Nanobody variants against a STAS domain-containing protein

The surface we are looking at belongs to a STAS domain-containing protein from Geodermatophilus. Our binder, a nanobody, covers one face of a helix and a neighbouring strand, where hydrophobic side chains lie among polar and charged ones.

Here is the target: MSQGTADTTTSGDPWTGADTRPQAPSFTATLDQVHGVVRTRGHLDALAADLLSGSIVALQRQGHRELTVQLRPLATIDADARRLLTDLAGRLAVDGVRLTFE

And here is the starting nanobody: QVQLVESGGGLVQAGGSLRLSCAASGFTSDTGTMGWYRQAPGKQRELVAAIGFLGTTGYGDSVKGRFTISRGNAKNTVYLQMNSLSVEDTAVYYCARLRPTEEFGLGPETVDYWGQGTQVTVSS

Backbone model:
Amino acid sequence: MSQGTADTTTSGDPWTGADTRPQAPSFTATLDQVHGVVRTRGHLDALAADLLSGSIVALQRQGHRELTVQLRPLATIDADARRLLTDLAGRLAVDGVRLTFE
Amino acid sequence: QVQLVESGGGLVQAGGSLRLSCAASGFTSDTGTMGWYRQAPGKQRELVAAIGFLGTTGYGDSVKGRFTISRGNAKNTVYLQMNSLSVEDTAVYYCARLRPTEEFGLGPETVDYWGQGTQVTVSS
């Protein structure tokens, strides 16, 4: 589970409103439809995991039987997100599709 | 062809409520994330709410607890219930579809399809 970043501000300091505190990285991903690979960056919260699940199902429907999600070394993942993706992997396995995380 | 059509915008007094609807048509896949973005005058377009393929919802910080995104029974319509509106919510609200392509995420630069937008104006 990643460290929390919180939206906190204080007044009176010229830097108080500045965006100098660590923020949760924006989730982004790239999709390699030819090889069935998704490469992610940033924090995987439950919404990001859902977005990723949609991409994975789309690849499955295109006929991919082996799918890989490549998590970058600095990626962080919430427990809810991990649970969502683990459940998806189980459902895909019933359909003969292997989903792995690297 | 692909269309996203917003409705429900208008003028509302501060403290009031408004419900936006987005009807999606022409899509061949149901795996896309749908969302609402808004753009106030002089500001960049920002995420308001999103609802994923599996029903997971997410909200921008400024609207958490006041706005609720949902899907209709047929999943081709999304709604945005906006409560406790303030003048800072005045903006054009856009329905969006986030279909994964070569690069995707939740920022406006990664949106696949935009609606034409519906104006929401909150008067004090």

Nothing here is measured at the bench: the structures are predicted, and each effect is judged from the computed interface. Numbering runs sequentially along each chain, with no antibody scheme. We compare each variant with the reference, the best design so far, beginning with the starting nanobody.

1. We begin in CDR1 with T to I at position 31, which is predicted to bind worse. Threonine rests against G54 of the target helix, whereas isoleucine finds no steady partner, and binder F53 and L54 lose some helix packing too. The larger side chain may fit poorly here, and T31 stays.

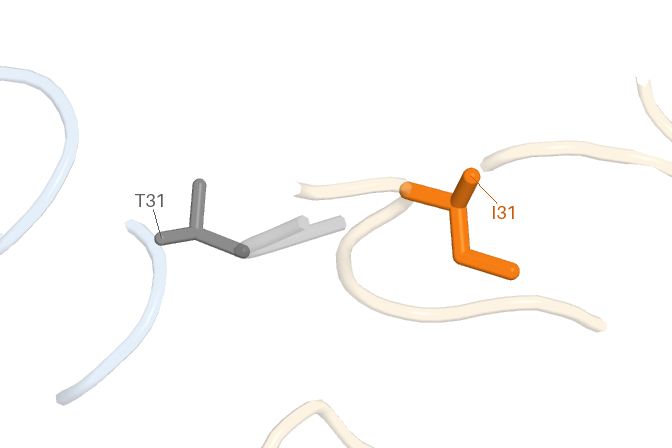
T to I at position 31, with the old side chain in gray overlaid on the new in orange; target residues, blue in other close-ups, are too distant to draw. Throughout, dashed lines are the polar contacts of just the one model drawn; the text goes by what most predictions agree on, which may be fewer bonds.

2. T to W at position 31 is also predicted to bind worse. Tryptophan gives up target G54 and gains nothing lasting in return. Glycine lets a partner come close to the helix backbone, so both results suggest that a small side chain suits this spot.

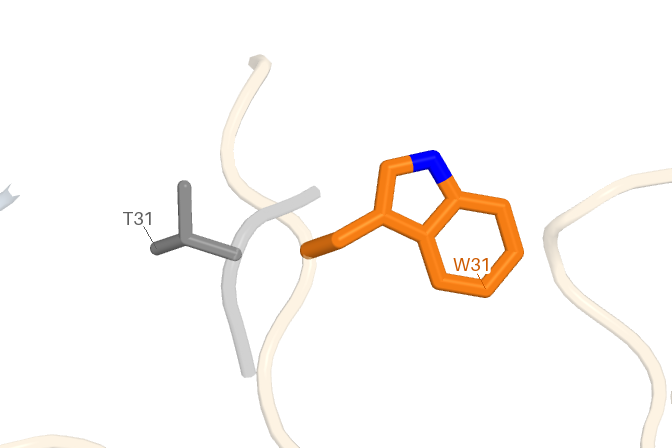
T to W at position 31, overlaid on the new pose, with no target residue near enough to draw.

3. Now take two CDR3 substitutions, E to Y at position 102 and L to F at position 106. The pair is predicted to bind better and becomes the reference. Position 102 keeps its backbone hydrogen bond with target L31. At 106, leucine touches target L47 and L51, while phenylalanine also reaches F27 and A48. Fuller coverage of this hydrophobic patch is a plausible cause, though this variant alone cannot separate the substitutions.

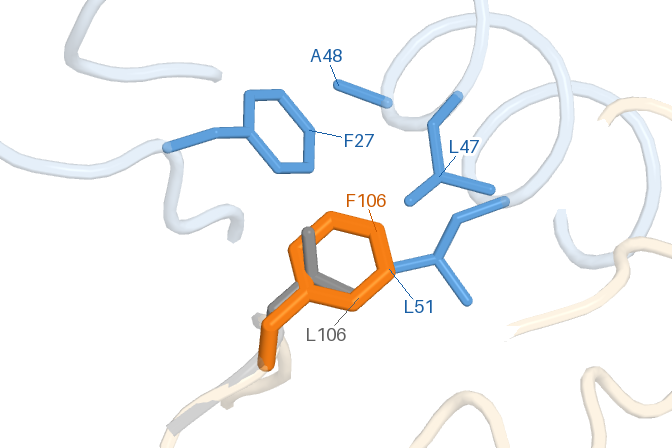
L to F at position 106, beside target F27, L47, A48 and L51.

4. With D to G at position 30, A to K at position 50 and P to S at position 100, the nanobody is predicted to bind far worse. Position 30 loses its salt bridge to target R61. Lysine still touches target L47, but brings a charge to a hydrophobic neighbour. Serine trades proline's packing on target S55 for a backbone hydrogen bond and may loosen the loop. Any of these could contribute, and none is kept.

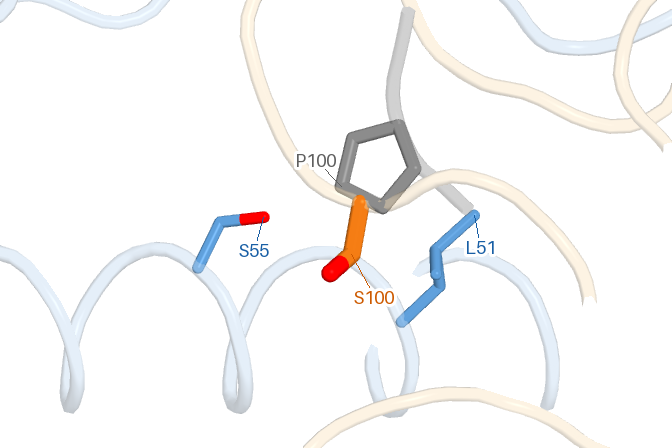
P to S at position 100, overlaid on the new pose, with target L51 and S55.

5. Next come A to M at position 50, F to Y at position 104 and G to H at position 105, together predicted to bind far worse. Methionine stays against target L47, but the pose shifts. Position 104 leaves target A29, V38, L51 and S55 for S26, and the backbone bonds to target A29 and L31 disappear. Losing that strand pairing probably matters, whichever substitution causes it. The reference stands.

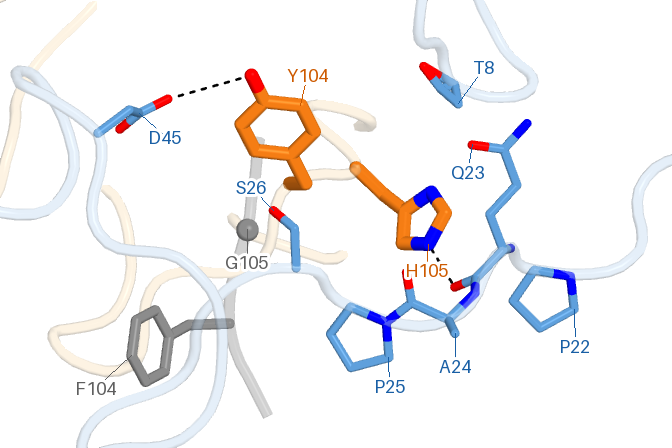
F to Y at position 104 and G to H at position 105, overlaid on the new pose, near target residues including Q23, P25 and S26.

6. F to V at position 104, on its own, is predicted to bind better, and we carry it forward. Valine preserves the backbone bond with target A29 and the packing on A29 and L51, exchanging V38 and S55 for L31. Binder T101 and Y102 also settle against target Q33. Valine's branched shape favors extended backbones, which may help this segment lie along the target strand.

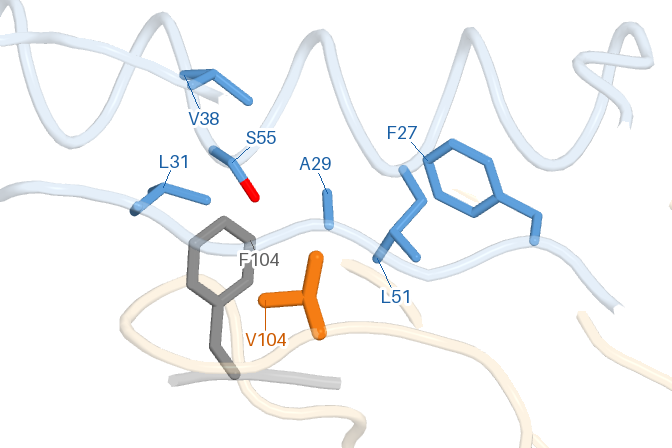
F to V at position 104, among target F27, A29, L31, V38, L51 and S55.

7. In CDR2, we combine F to W at position 53, L to D at position 54 and Y to N at position 59. This variant is predicted to bind far worse and is set aside. Aspartate puts a negative charge beside target D50, where leucine had packed. Binder W53 retains the backbone bond to D50, but the pose moves, G55 and T56 lose theirs, and the salt bridge to target R61 breaks. Position 59 has no steady contact either way. Charge repulsion is a likely explanation, though it is not isolated.

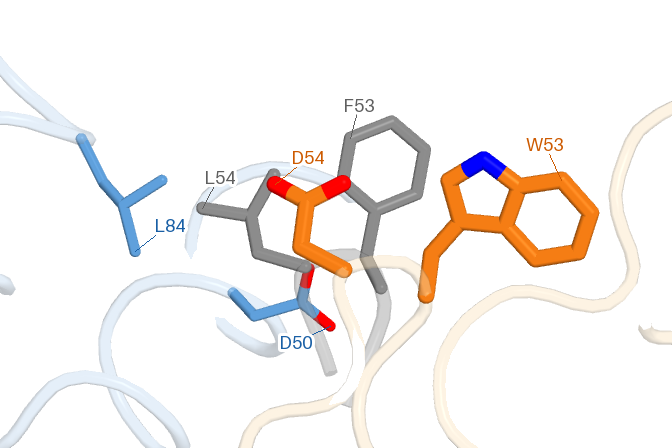
L to D at position 54 and F to W at position 53, overlaid on the new pose, with target D50 and L84.

8. Going back from Y to E at position 102 leaves predicted binding about the same. Packing on target Q33 goes, while the backbone bond with target L31 survives. The backbone seems to matter more than the side chain here. The reference keeps tyrosine.

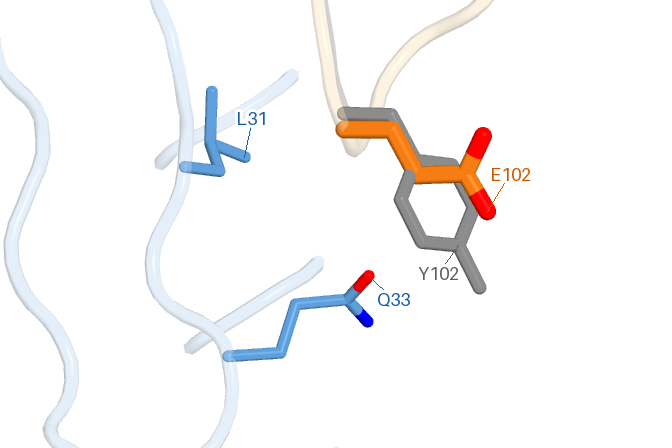
Y to E at position 102, beside target L31 and Q33.

9. Y to L at position 59 is predicted to bind about as well as the reference. Neither side chain touches the target consistently, which fits that result, and Y59 remains.

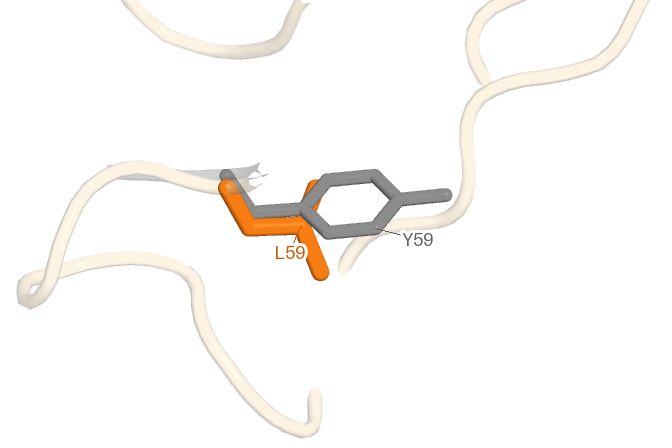
Y to L at position 59, with no target residue close enough to show.

10. Pair Y to E at position 102 with F to L at position 106, and the variant is predicted to bind worse. Position 102 again loses only its packing on target Q33. Leucine holds target L47 and L51 but no longer reaches F27 and A48. Since the first substitution alone is neutral in variant 8, the cost points to losing the ring at 106. We keep both aromatics.

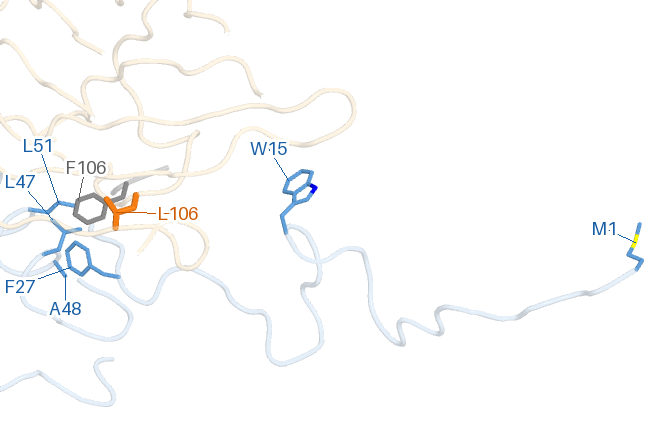
F to L at position 106, with target residues including F27, L47, A48 and L51.

11. For F to N at position 53, predicted binding is essentially unchanged. The backbone bond to target D50 persists, but packing on target G54 and V57 is lost, the pose shifts, and the salt bridge to target R61 goes. The contacts do not explain why this costs so little. F53 stays in the reference.

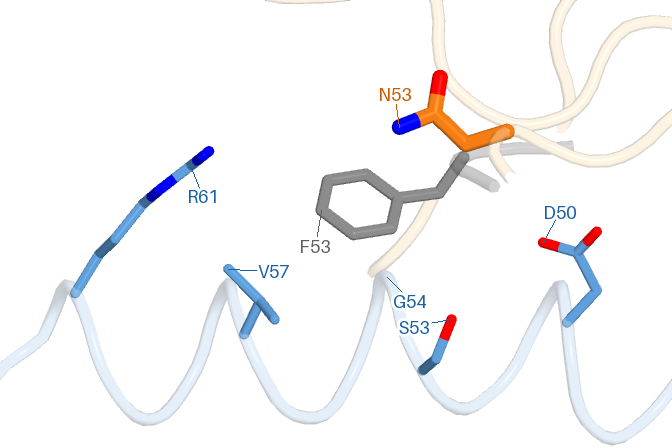
F to N at position 53, with target D50, S53, G54, V57 and R61.

12. G to N at position 55, T to E at position 56 and E to W at position 109 give a variant predicted to bind far worse. In the reference, binder G55 and T56 hydrogen-bond to target D50, while E109 has no steady partner. The variant cannot be placed reliably, so we cannot read its contacts. Glutamate might repel D50, and replacing glycine might strain the turn. None of these goes forward.

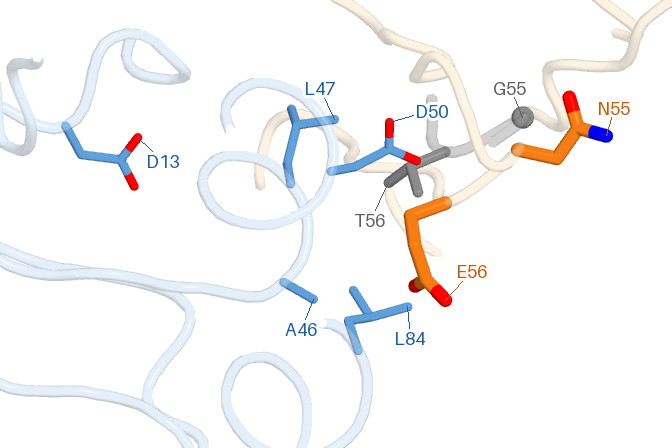
T to E at position 56 and G to N at position 55, with target residues including A46, L47 and D50.

13. Back in CDR3, we have L to V at position 98, R to E at position 99 and T to F at position 110. The trio is predicted to bind better and becomes the reference. Phenylalanine lies against target T28, where threonine had no steady contact. Position 98 now grazes target L51, and position 99 ceases to. Elsewhere, binder T31, F53 and P100 gain helix packing, while T101 loses packing on target L31 and Q33. The credit belongs to the set.

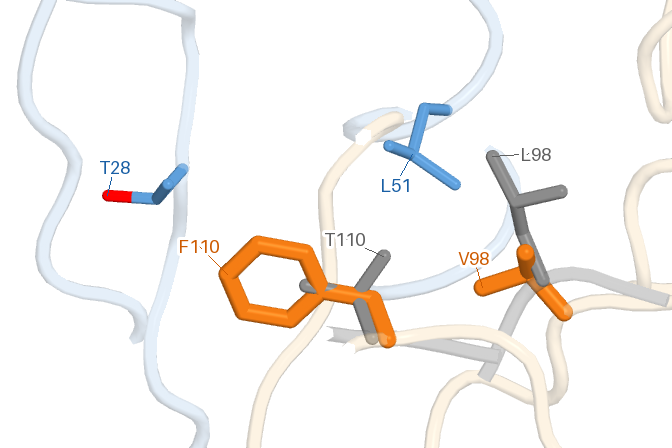
T to F at position 110 and L to V at position 98, with target T28 and L51.

14. A variant with E to R at position 103, V to F at position 104 and F to L at position 106 is predicted to bind worse. Arginine touches target T30 as glutamate does. Phenylalanine gives up target L31 for F27, V38 and S55, and leucine loses target A48. This agrees with the earlier preferences at 104 and 106, leaving arginine's own effect unknown. The reference holds.

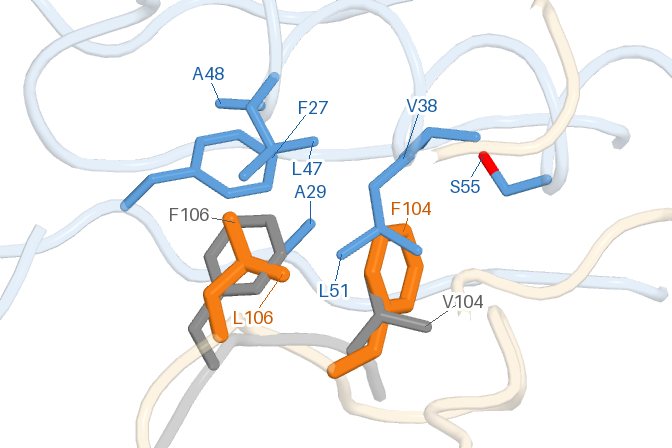
V to F at position 104 and F to L at position 106, among target F27, A29, V38, L47, A48, L51 and S55.

15. Consider P to G at position 100, T to G at position 101 and G to P at position 105: predicted to bind far worse. Position 100 comes off target G54, S55 and A58, position 101 loses its backbone bond to target Q33, and 105 no longer brushes the target. The pose shifts, and binder Y102 unpairs from target L31. Moving glycines and prolines probably changes the loop's preferred shape, and we keep the reference.

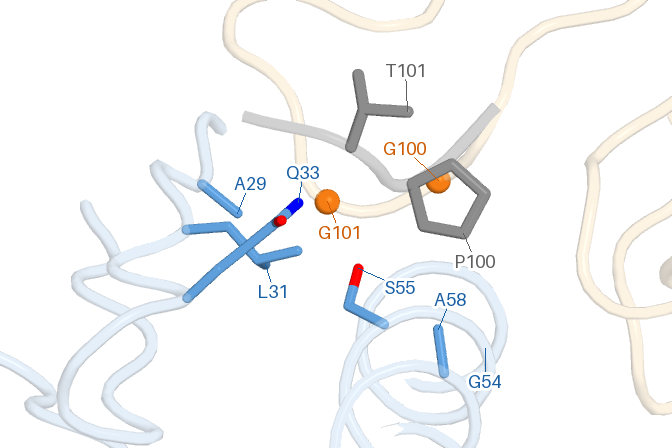
P to G at position 100 and T to G at position 101, overlaid on the new pose, with target A29, L31, Q33, G54, S55 and A58.

16. G to S at position 52 makes no clear difference to predicted binding. Glycine only skims target L47 and D50, while serine packs against D50 and hydrogen-bonds to the backbone of target L51. Added contacts need not bring a net gain, and G52 stays.

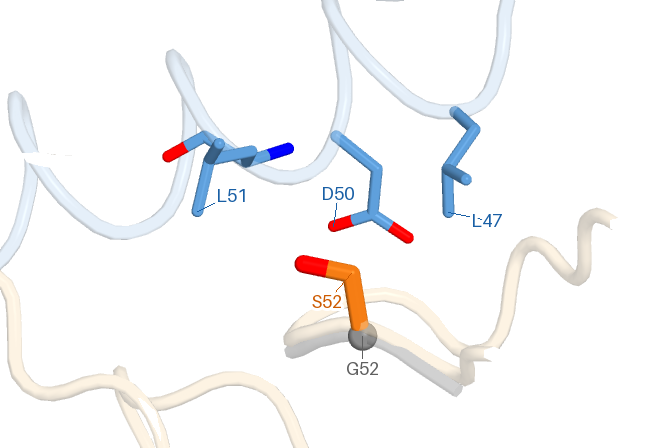
G to S at position 52, beside target L47, D50 and L51.

The best design overall is variant 13, which has a confidently modelled interface and is predicted to bind far better than the start. It carries V98, E99, Y102, V104, F106 and F110 as its substitutions.

Here is its sequence: QVQLVESGGGLVQAGGSLRLSCAASGFTSDTGTMGWYRQAPGKQRELVAAIGFLGTTGYGDSVKGRFTISRGNAKNTVYLQMNSLSVEDTAVYYCARVEPTYEVGFGPEFVDYWGQGTQVTVSS

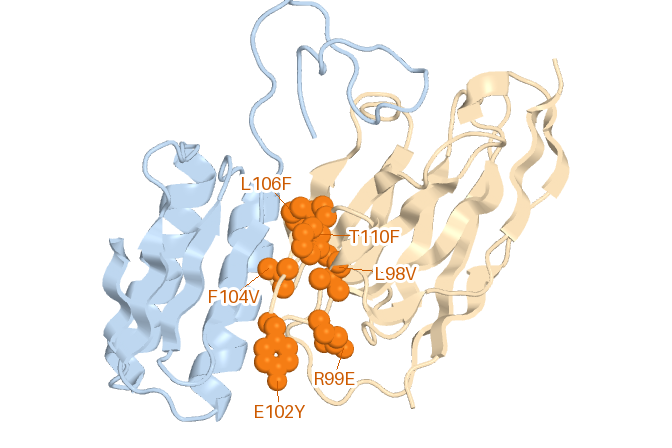
The final complex, with the target in pale blue, the binder in pale orange and side chains that differ from the start as orange spheres.

So what does this target want? The predictions favor a CDR3 whose backbone pairs with target L31 and A29 through positions 102 and 104, with compact valine at 104 and phenylalanine at 106 over target L47, A48 and L51. They favor V98, E99 and F110 as a group. Along the helix, they favor small threonine at binder position 31 and a CDR2 turn, positions 53 to 56, that hydrogen-bonds to target D50. Binder positions 52, 53, 59 and 102 tolerate the single substitutions tried. The predictions argue against bulk at 31 and, on the less direct evidence of combined substitutions, against acidic side chains facing target D50 or disturbing the binder's P100 and G105.